# Side-chain edits in a minibinder against an N-acetyltransferase domain-containing protein

The site on this N-acetyltransferase domain-containing protein posed a problem of mixed chemistry. Nonpolar side chains lay among charged groups and exposed backbone, so a binder had to cover hydrophobic surface without burying polar atoms unpaired. The starting design was a helical minibinder of 69 residues. All structures and binding effects were computed from modelled interfaces, not measured.

Target sequence: MQIKQGGLTTSAVISLLTEHHQDMLQHSPVDSVHALDLTALQAENISFWSLWSNDELAGCGAMQELDKDHAEIKSMRTAKGHLRTGVAETMLRHILVEAKKRGYRKVSLETGTQAAFLPAHRLYLKFGFQVCQPFANYQDDPYSTFMSKSL

Starting binder sequence: DQYEEAEELFKNLRERGYSIEEAFAYFERMIRSVDDDMDDDDIKFAKALEEYMVERYGKEYKEYLKSRQ

Predicted complex (target, then binder):
Amino acid sequence: MQIKQGGLTTSAVISLLTEHHQDMLQHSPVDSVHALDLTALQAENISFWSLWSNDELAGCGAMQELDKDHAEIKSMRTAKGHLRTGVAETMLRHILVEAKKRGYRKVSLETGTQAAFLPAHRLYLKFGFQVCQPFANYQDDPYSTFMSKSL
Amino acid sequence: DQYEEAEELFKNLRERGYSIEEAFAYFERMIRSVDDDMDDDDIKFAKALEEYMVERYGKEYKEYLKSRQ
Repeated sequence: MQIKQGGLTTSAVISLLTEHHQDMLQHSPVDSVHALDLTALQAENISFWSLWSNDELAGCGAMQELDKDHAEIKSMRTAKGHLRTGVAETMLRHILVEAKKRGYRKVSLETGTQAAFLPAHRLYLKFGFQVCQPFANYQDDPYSTFMSKSL
Repeated sequence: DQYEEAEELFKNLRERGYSIEEAFAYFERMIRSVDDDMDDDDIKFAKALEEYMVERYGKEYKEYLKSRQ
């Protein structure tokens, strides 16, 4: 598996992000599903990576700088054909290595309560994340869980 | 083991200000997210979540389940 930085204009990446957003809308109230904004993912304070296996897109993930010491993991997705193959773990490990290299002291994330909630939550717990209060501009929401890890 | 993992999660939720009922609801959302195609380890963890609630909070958990009907 190979990680590439960038690639938001690649049709495979756009399709993956679009499919996941629509699946979330089918299984969660619209007010609880945070809007997908492909333009916002291109912002200078966001790093985006894609994970490829034999020229097939396997997954993606992003990191947004919230301040000098704090980053947020966003847009973690695994392609349907690559579920349960270690894609999310590989991406998470990569992002945490990058966050440490950049000198962040804390990494946070928001995760939903939709399908696959348990495996995602356990993955974050395995990497030392703990449930926390909403951060940045997030508000408390029964369809969202907030987690953070100190680096 | 998965039981210790469930205990640590429950304690983390309580430290974060979740009431016992809110922590039960959190565990039940995790349990409901499991399907038969998941990793056996994840399925065992979902079982451990329920076992923890029954063994540690049996009476409160039974009352919680009744209130949801």

Each round edited the incumbent, the best binder so far, and was compared with it.

## Round 1: L to F at position 9

Changing L to F at position 9 was predicted to impair binding. L9, in the binder's first helix, had packed on target H121. The larger ring may have fitted poorly, but the variant could not be placed reliably, and leucine was kept.

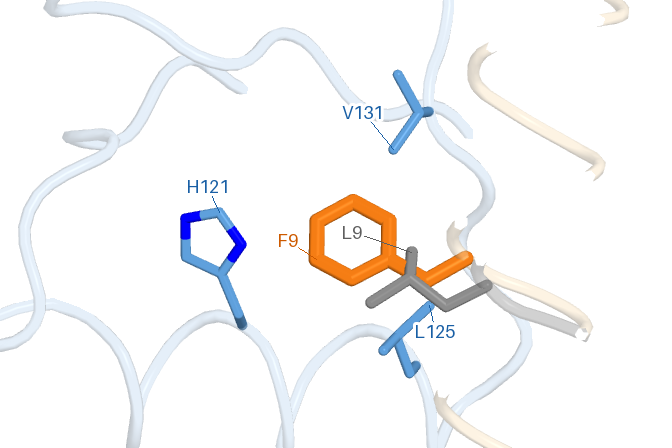
L to F at position 9 is shown near target H121, L125 and V131, with the old side chain gray, the new one orange and target residues blue. The close-ups each come from a single predicted structure, whose polar contacts are dashed; only those that persist from model to model count as bonds in the text.

## Round 2: Y to L at position 26, M to L at 30, S to L at 33

With leucine at positions 26, 30 and 33 of the second helix, computed binding went down. All three original residues had touched target F117, while binder Y26 hydrogen-bonded to target H121 and binder S33 to the target L118 backbone. Leucine side chains cannot form such bonds, but the uncertain pose and simultaneous edits obscured the cause. None was retained.

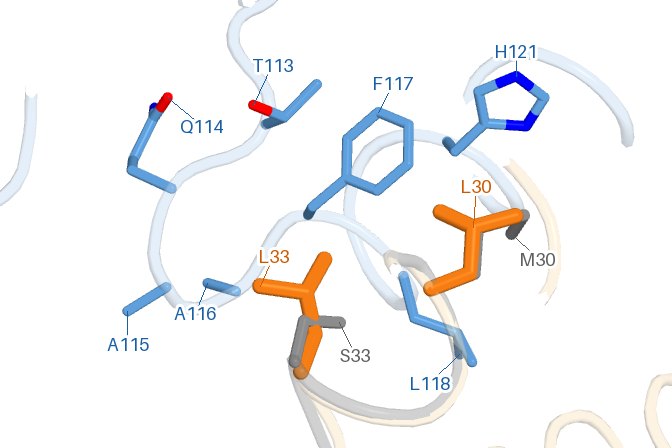
M to L at position 30 and S to L at 33 are overlaid on the earlier pose, near target F117, L118 and H121.

## Round 3: R to K at position 16

The edit R to K at position 16 left predicted affinity essentially unchanged. This first-helix arginine had packed along target V131, C132 and Q133, hydrogen-bonding to the C132 backbone. Lysine, also long and cationic, kept the V131 contact and bonded to Q133 through its own backbone. The incumbent stood.

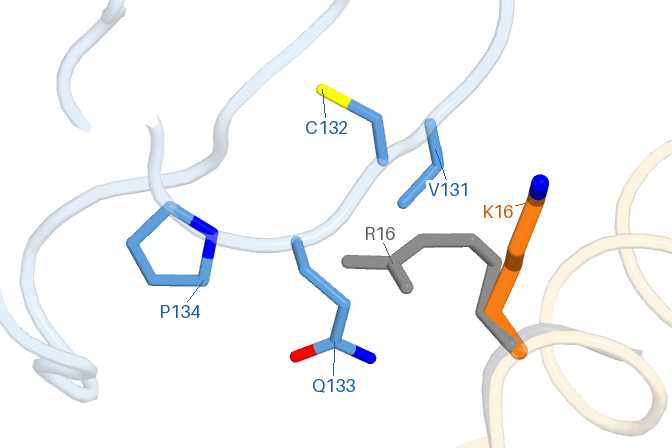
R to K at position 16 is shown with target V131, C132 and Q133.

## Round 4: D to Y at position 39

A variant with D to Y at position 39 was predicted to bind more weakly and was dropped. The loop aspartate had only grazed target R84, and no dependable pose emerged for the variant, so the contacts did not explain the loss.

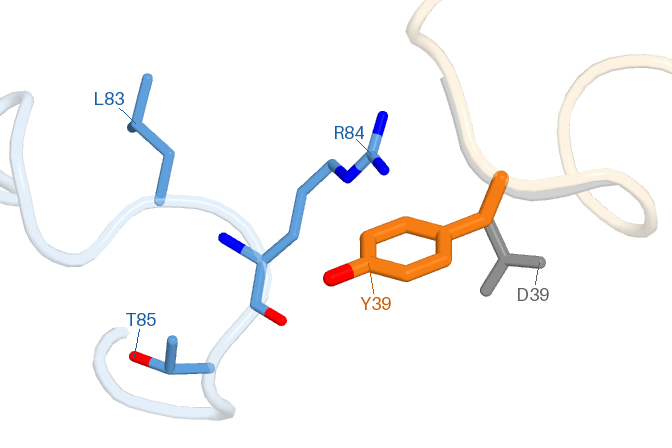
D to Y at position 39 is overlaid on the earlier pose, beside target R84.

## Round 5: D to W at position 37

Computed binding held about level after D to W at position 37. This loop residue's hydrogen bond to target R84 used the binder backbone and survived the edit. Tryptophan added packing on target A116 without evident benefit and was not adopted.

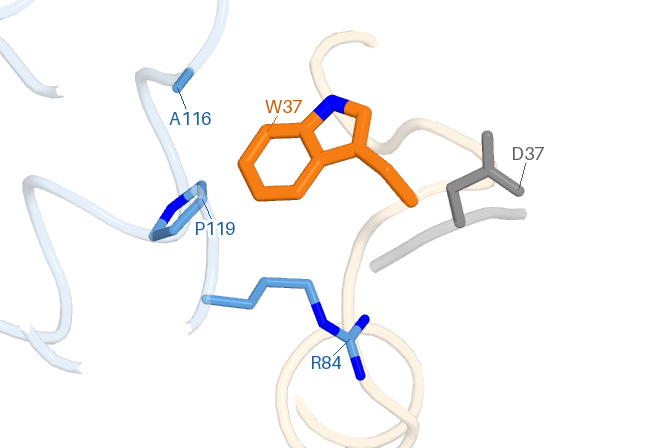
D to W at position 37 is shown with target R84, A116 and P119.

## Round 6: L to M at position 13, D to L at 42

Together, L to M at position 13 and D to L at 42 lowered predicted affinity. Binder L13 had touched target V131, while D42, in the binder's third helix, packed on target L118 and P119 and formed a salt bridge with R122. Losing that charge pair was a plausible cause, but it was not tested alone and the new pose was unreliable. Both edits were discarded.

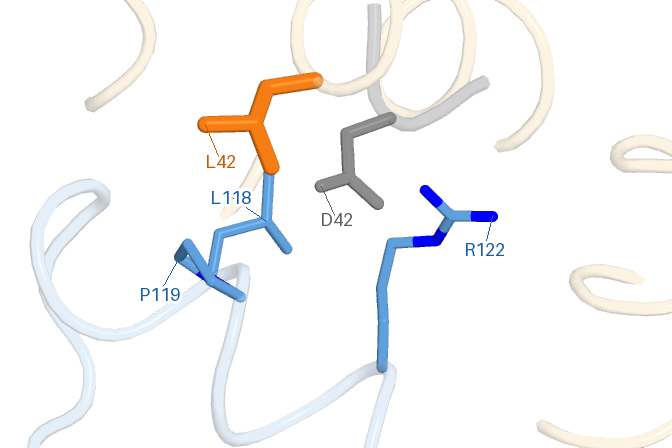
D to L at position 42 is shown with target L118, P119 and R122.

## Round 7: F to L at position 45

Changing F to L at position 45 was predicted to impair binding. The third-helix ring had rested on target L118 and R122. Leucine may have been too small to cover both, although no trustworthy pose was available to confirm this. Phenylalanine stayed.

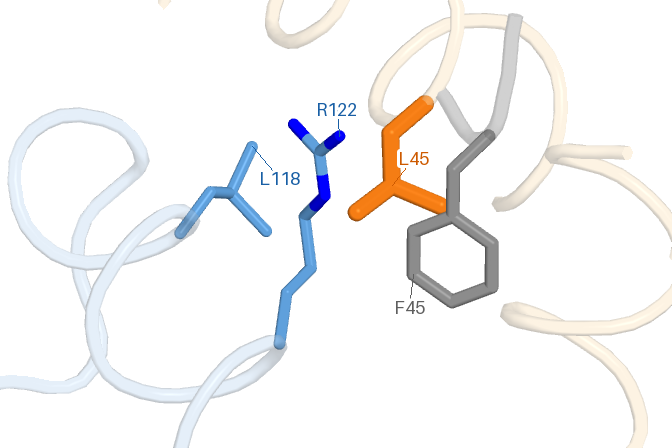
F to L at position 45 is shown with target L118 and R122.

## Round 8: R to A at position 16

With R to A at position 16, the design was predicted to bind more tightly and became the incumbent. Alanine lost the hydrogen bond to the target C132 backbone but still packed on V131 and C132, and its own backbone bonded to target Q133. Lysine had made that bond without a gain, suggesting that the benefit came from shedding a long, charged side chain.

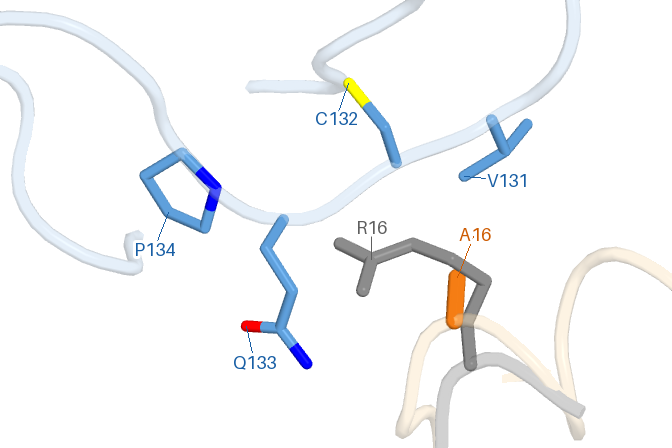
R to A at position 16 is shown with target V131, C132 and Q133.

## Round 9: N to Q at position 12, A to L at 46

Combining N to Q at position 12 with A to L at 46 sent computed binding sharply down. Binder N12 had packed on target Q130 and V131 and hydrogen-bonded to the V131 backbone, whereas binder A46 scarcely reached target L118. A longer amide might have missed that bond, or leucine might have crowded the third helix. The doubtful pose could not distinguish these, and neither edit was kept.

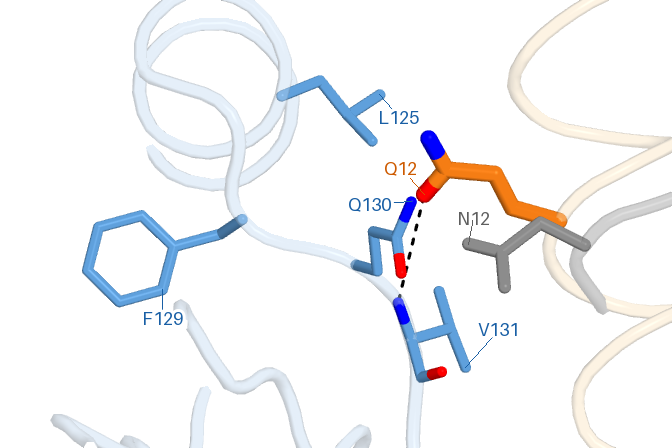
N to Q at position 12 is shown with target Q130 and V131.

## Round 10: Q to N at position 2, E to Q at 5, L to A at 9

After Q to N at position 2, E to Q at 5 and L to A at 9, predicted affinity was far lower. Binder Q2 had made only marginal contact, but E5 paired with target R122, and the incumbent's L9 packed on target L125. The first helix thus lost both charge and nonpolar bulk, either of which could have mattered. The variant had no well-defined pose and was set aside.

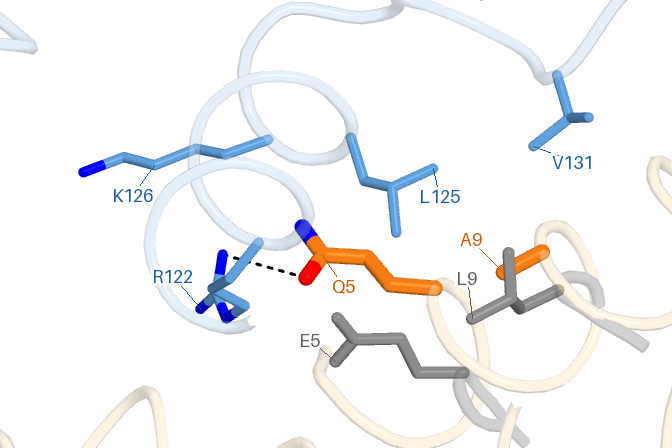
E to Q at position 5 and L to A at 9 are shown with target R122 and L125.

## Round 11: Y to R at position 26

The edit Y to R at position 26 was predicted to improve binding and was carried forward. Tyrosine had contacted target H121 and T145. Arginine instead packed on target T113, formed a salt bridge with D140 and hydrogen-bonded to the backbone of D141 and S144. A long cationic donor plausibly suited this acidic loop.

The binder also shifted. Its S33 and V34 lost their contacts with the target F117–L118 segment, while its L9 met target H121 and its Y18 met target Q133. Binder E22 came close to the like charge of target D140, a possible cost.

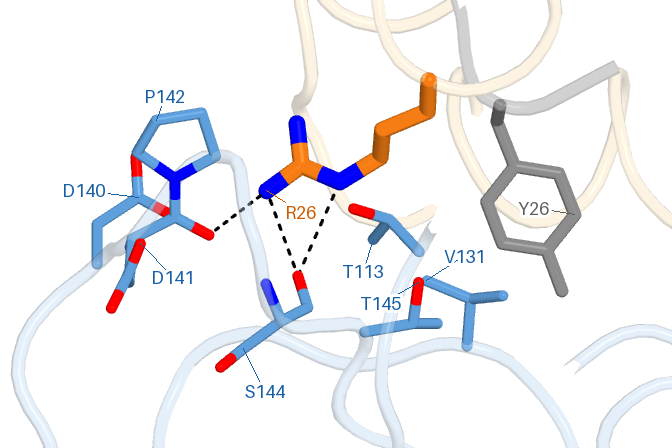
Y to R at position 26 is shown with target T113, D140, D141 and S144.

## Round 12: L to Y at position 13, R to L at 29

Computed binding went up with L to Y at position 13 and R to L at 29, and both entered the incumbent. Tyrosine preserved the packing on target V131 and added a hydrogen bond to T145. Leucine kept arginine's contacts with target T113, Q114 and Y143 but lost those with P142. Among other adjustments, binder L49 reached target L118. The new hydroxyl may have helped, though neither edit was isolated.

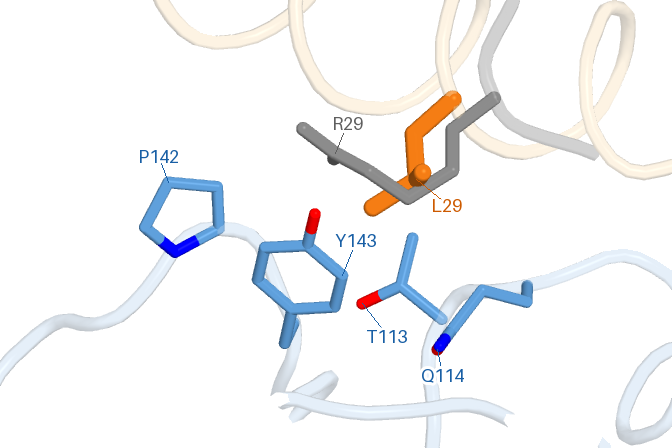
R to L at position 29 is shown with target T113, Q114, P142 and Y143.

## Round 13: G to D at position 17

Changing G to D at position 17 made no appreciable difference to predicted affinity. The loop glycine had just brushed target Q133, and aspartate bonded to it through the binder backbone, with no target partner evident for the carboxylate. Glycine remained.

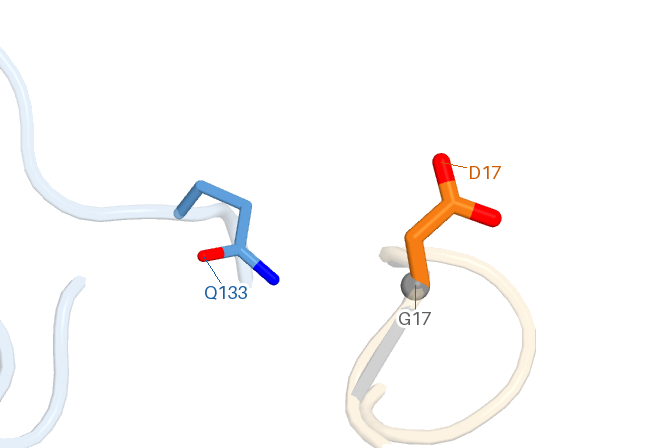
G to D at position 17 is shown beside target Q133.

## Round 14: N to W at position 12, Y to I at 13

The variant carrying N to W at position 12 and Y to I at 13 was predicted to bind much more weakly and was rejected. Both residues still packed on target V131, and tryptophan also reached L125, but the hydrogen bonds to the target V131 backbone and T145 disappeared. Extra nonpolar contact apparently could not replace them.

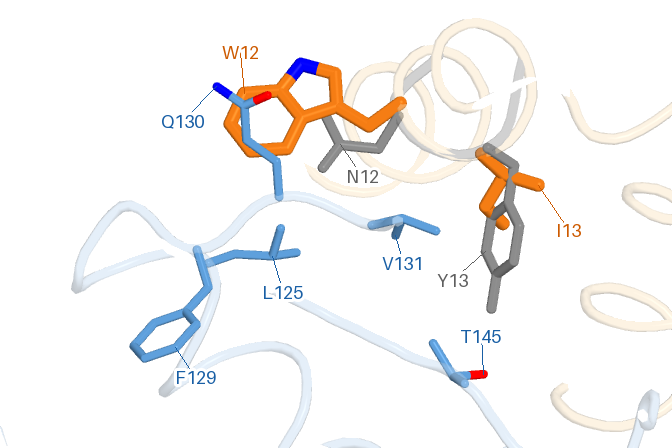
N to W at position 12 and Y to I at 13 are shown with target L125, V131 and T145.

## Round 15: Y to W at position 13, R to H at 26, M to V at 30

Predicted affinity was lower with Y to W at position 13, R to H at 26 and M to V at 30. Tryptophan touched target T145 without hydrogen-bonding to it. Histidine, shorter than arginine and mostly neutral, bonded to target backbone but lacked the D140 salt bridge. Valine added contact with target A115, while binder D41 lost its bridge to target R122. The missing polar interactions may have outweighed the new packing, and the incumbent stood.

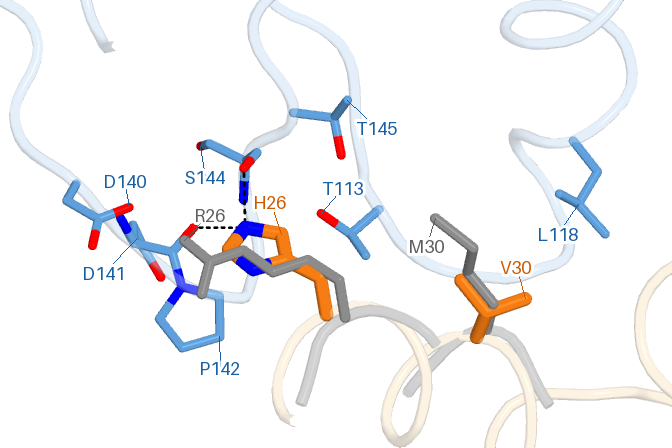
R to H at position 26 and M to V at 30 are shown with target T113, L118 and D140.

## Round 16: N to I at position 12, L to I at 29

Introducing N to I at position 12 and L to I at 29 was predicted to impair binding. Binder I12 lost contact with target Q130 and the bond to the V131 backbone, whereas binder I29 added packing on target P142. Hydrogen bonds appeared elsewhere, but binder D41 again parted from target R122. Losing asparagine was a plausible cause, consistent with rounds 9 and 14. Neither edit was retained.

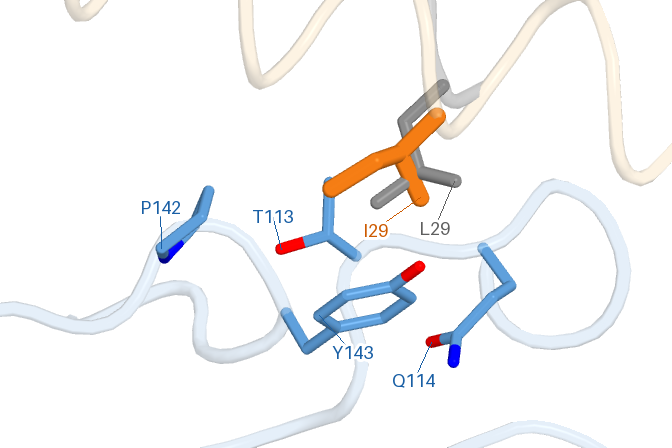
L to I at position 29 is shown with target T113, Q114, P142 and Y143.

## Round 17: R to K at position 26

With R to K at position 26, computed binding was about the same. Lysine preserved the packing on target T113 and P142 and the D140 salt bridge, and bonded to the D141 and S144 backbone. Either long cation appeared adequate, and arginine stayed.

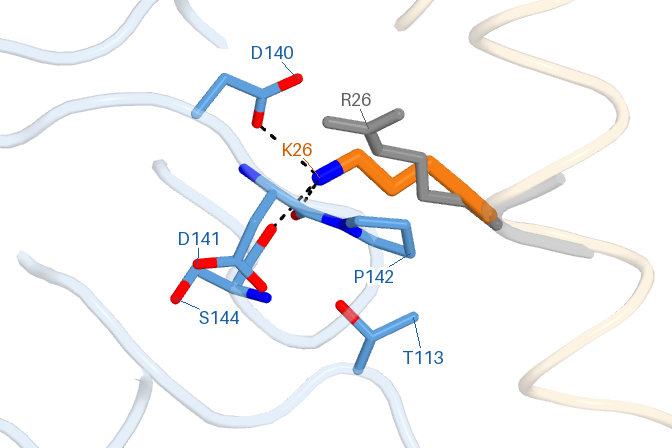
R to K at position 26 is shown with target D140, D141, P142 and S144.

## Round 18: L to R at position 29, S to T at 33, D to K at 35

Together, L to R at position 29, S to T at 33 and D to K at 35 were predicted to improve binding and were kept. The restored arginine regained its hydrogen bond to the target P142 backbone. Threonine, like serine, packed on target Q114 and bonded to the A115 backbone, while binder loop position 35 made no lasting contact before or after. Binder L9 and Y13 also gained packing on target H121 and T145, respectively. No single edit could be credited.

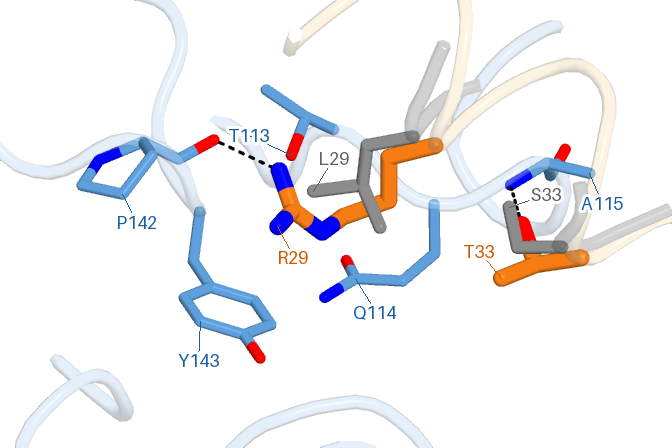
L to R at position 29 and S to T at 33 are shown with target Q114, A115 and P142.

## The resulting design and the target's preferences

The round 18 design was the best overall and was predicted to bind far more tightly than the start. It carried L to Y at position 13, R to A at 16, Y to R at 26, S to T at 33 and D to K at 35.

Final binder sequence: DQYEEAEELFKNYREAGYSIEEAFARFERMIRTVKDDMDDDDIKFAKALEEYMVERYGKEYKEYLKSRQ

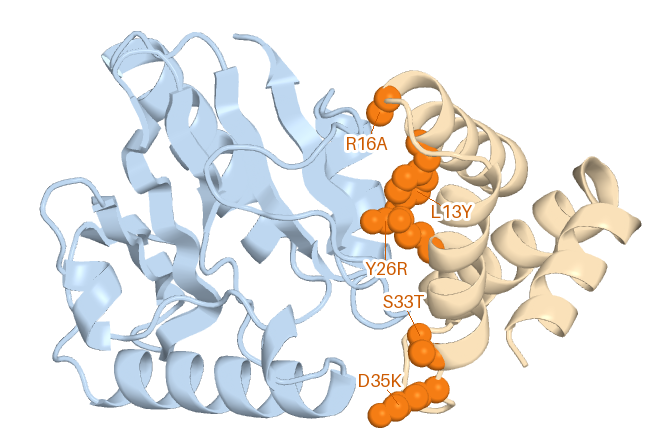
The final complex is shown with the target pale blue, the binder pale orange and side chains that differ from the start as orange spheres.

Along the target's Q130–Q133 stretch, the predictions favored a short amide at binder position 12, a small residue at 16, and a tyrosine at 13 able to hydrogen-bond to target T145. Facing the target's D140 loop, they favored a long cation at binder position 26. The best design also used R29 and T33 to bond to target backbone, although support for these, as for positions 12 and 13, came only from combined edits.

The modelled interface further rested on binder L9, M30 and F45 covering target L118, H121 and L125, and on binder acids at 5, 39, 41 and 42 pairing with target R84 or R122. The predictions argued against phenylalanine at 9, leucine at 45, removing the tested acids at 5, 39 and 42, and trading the hydrogen bonds at 12 and 13 for nonpolar packing.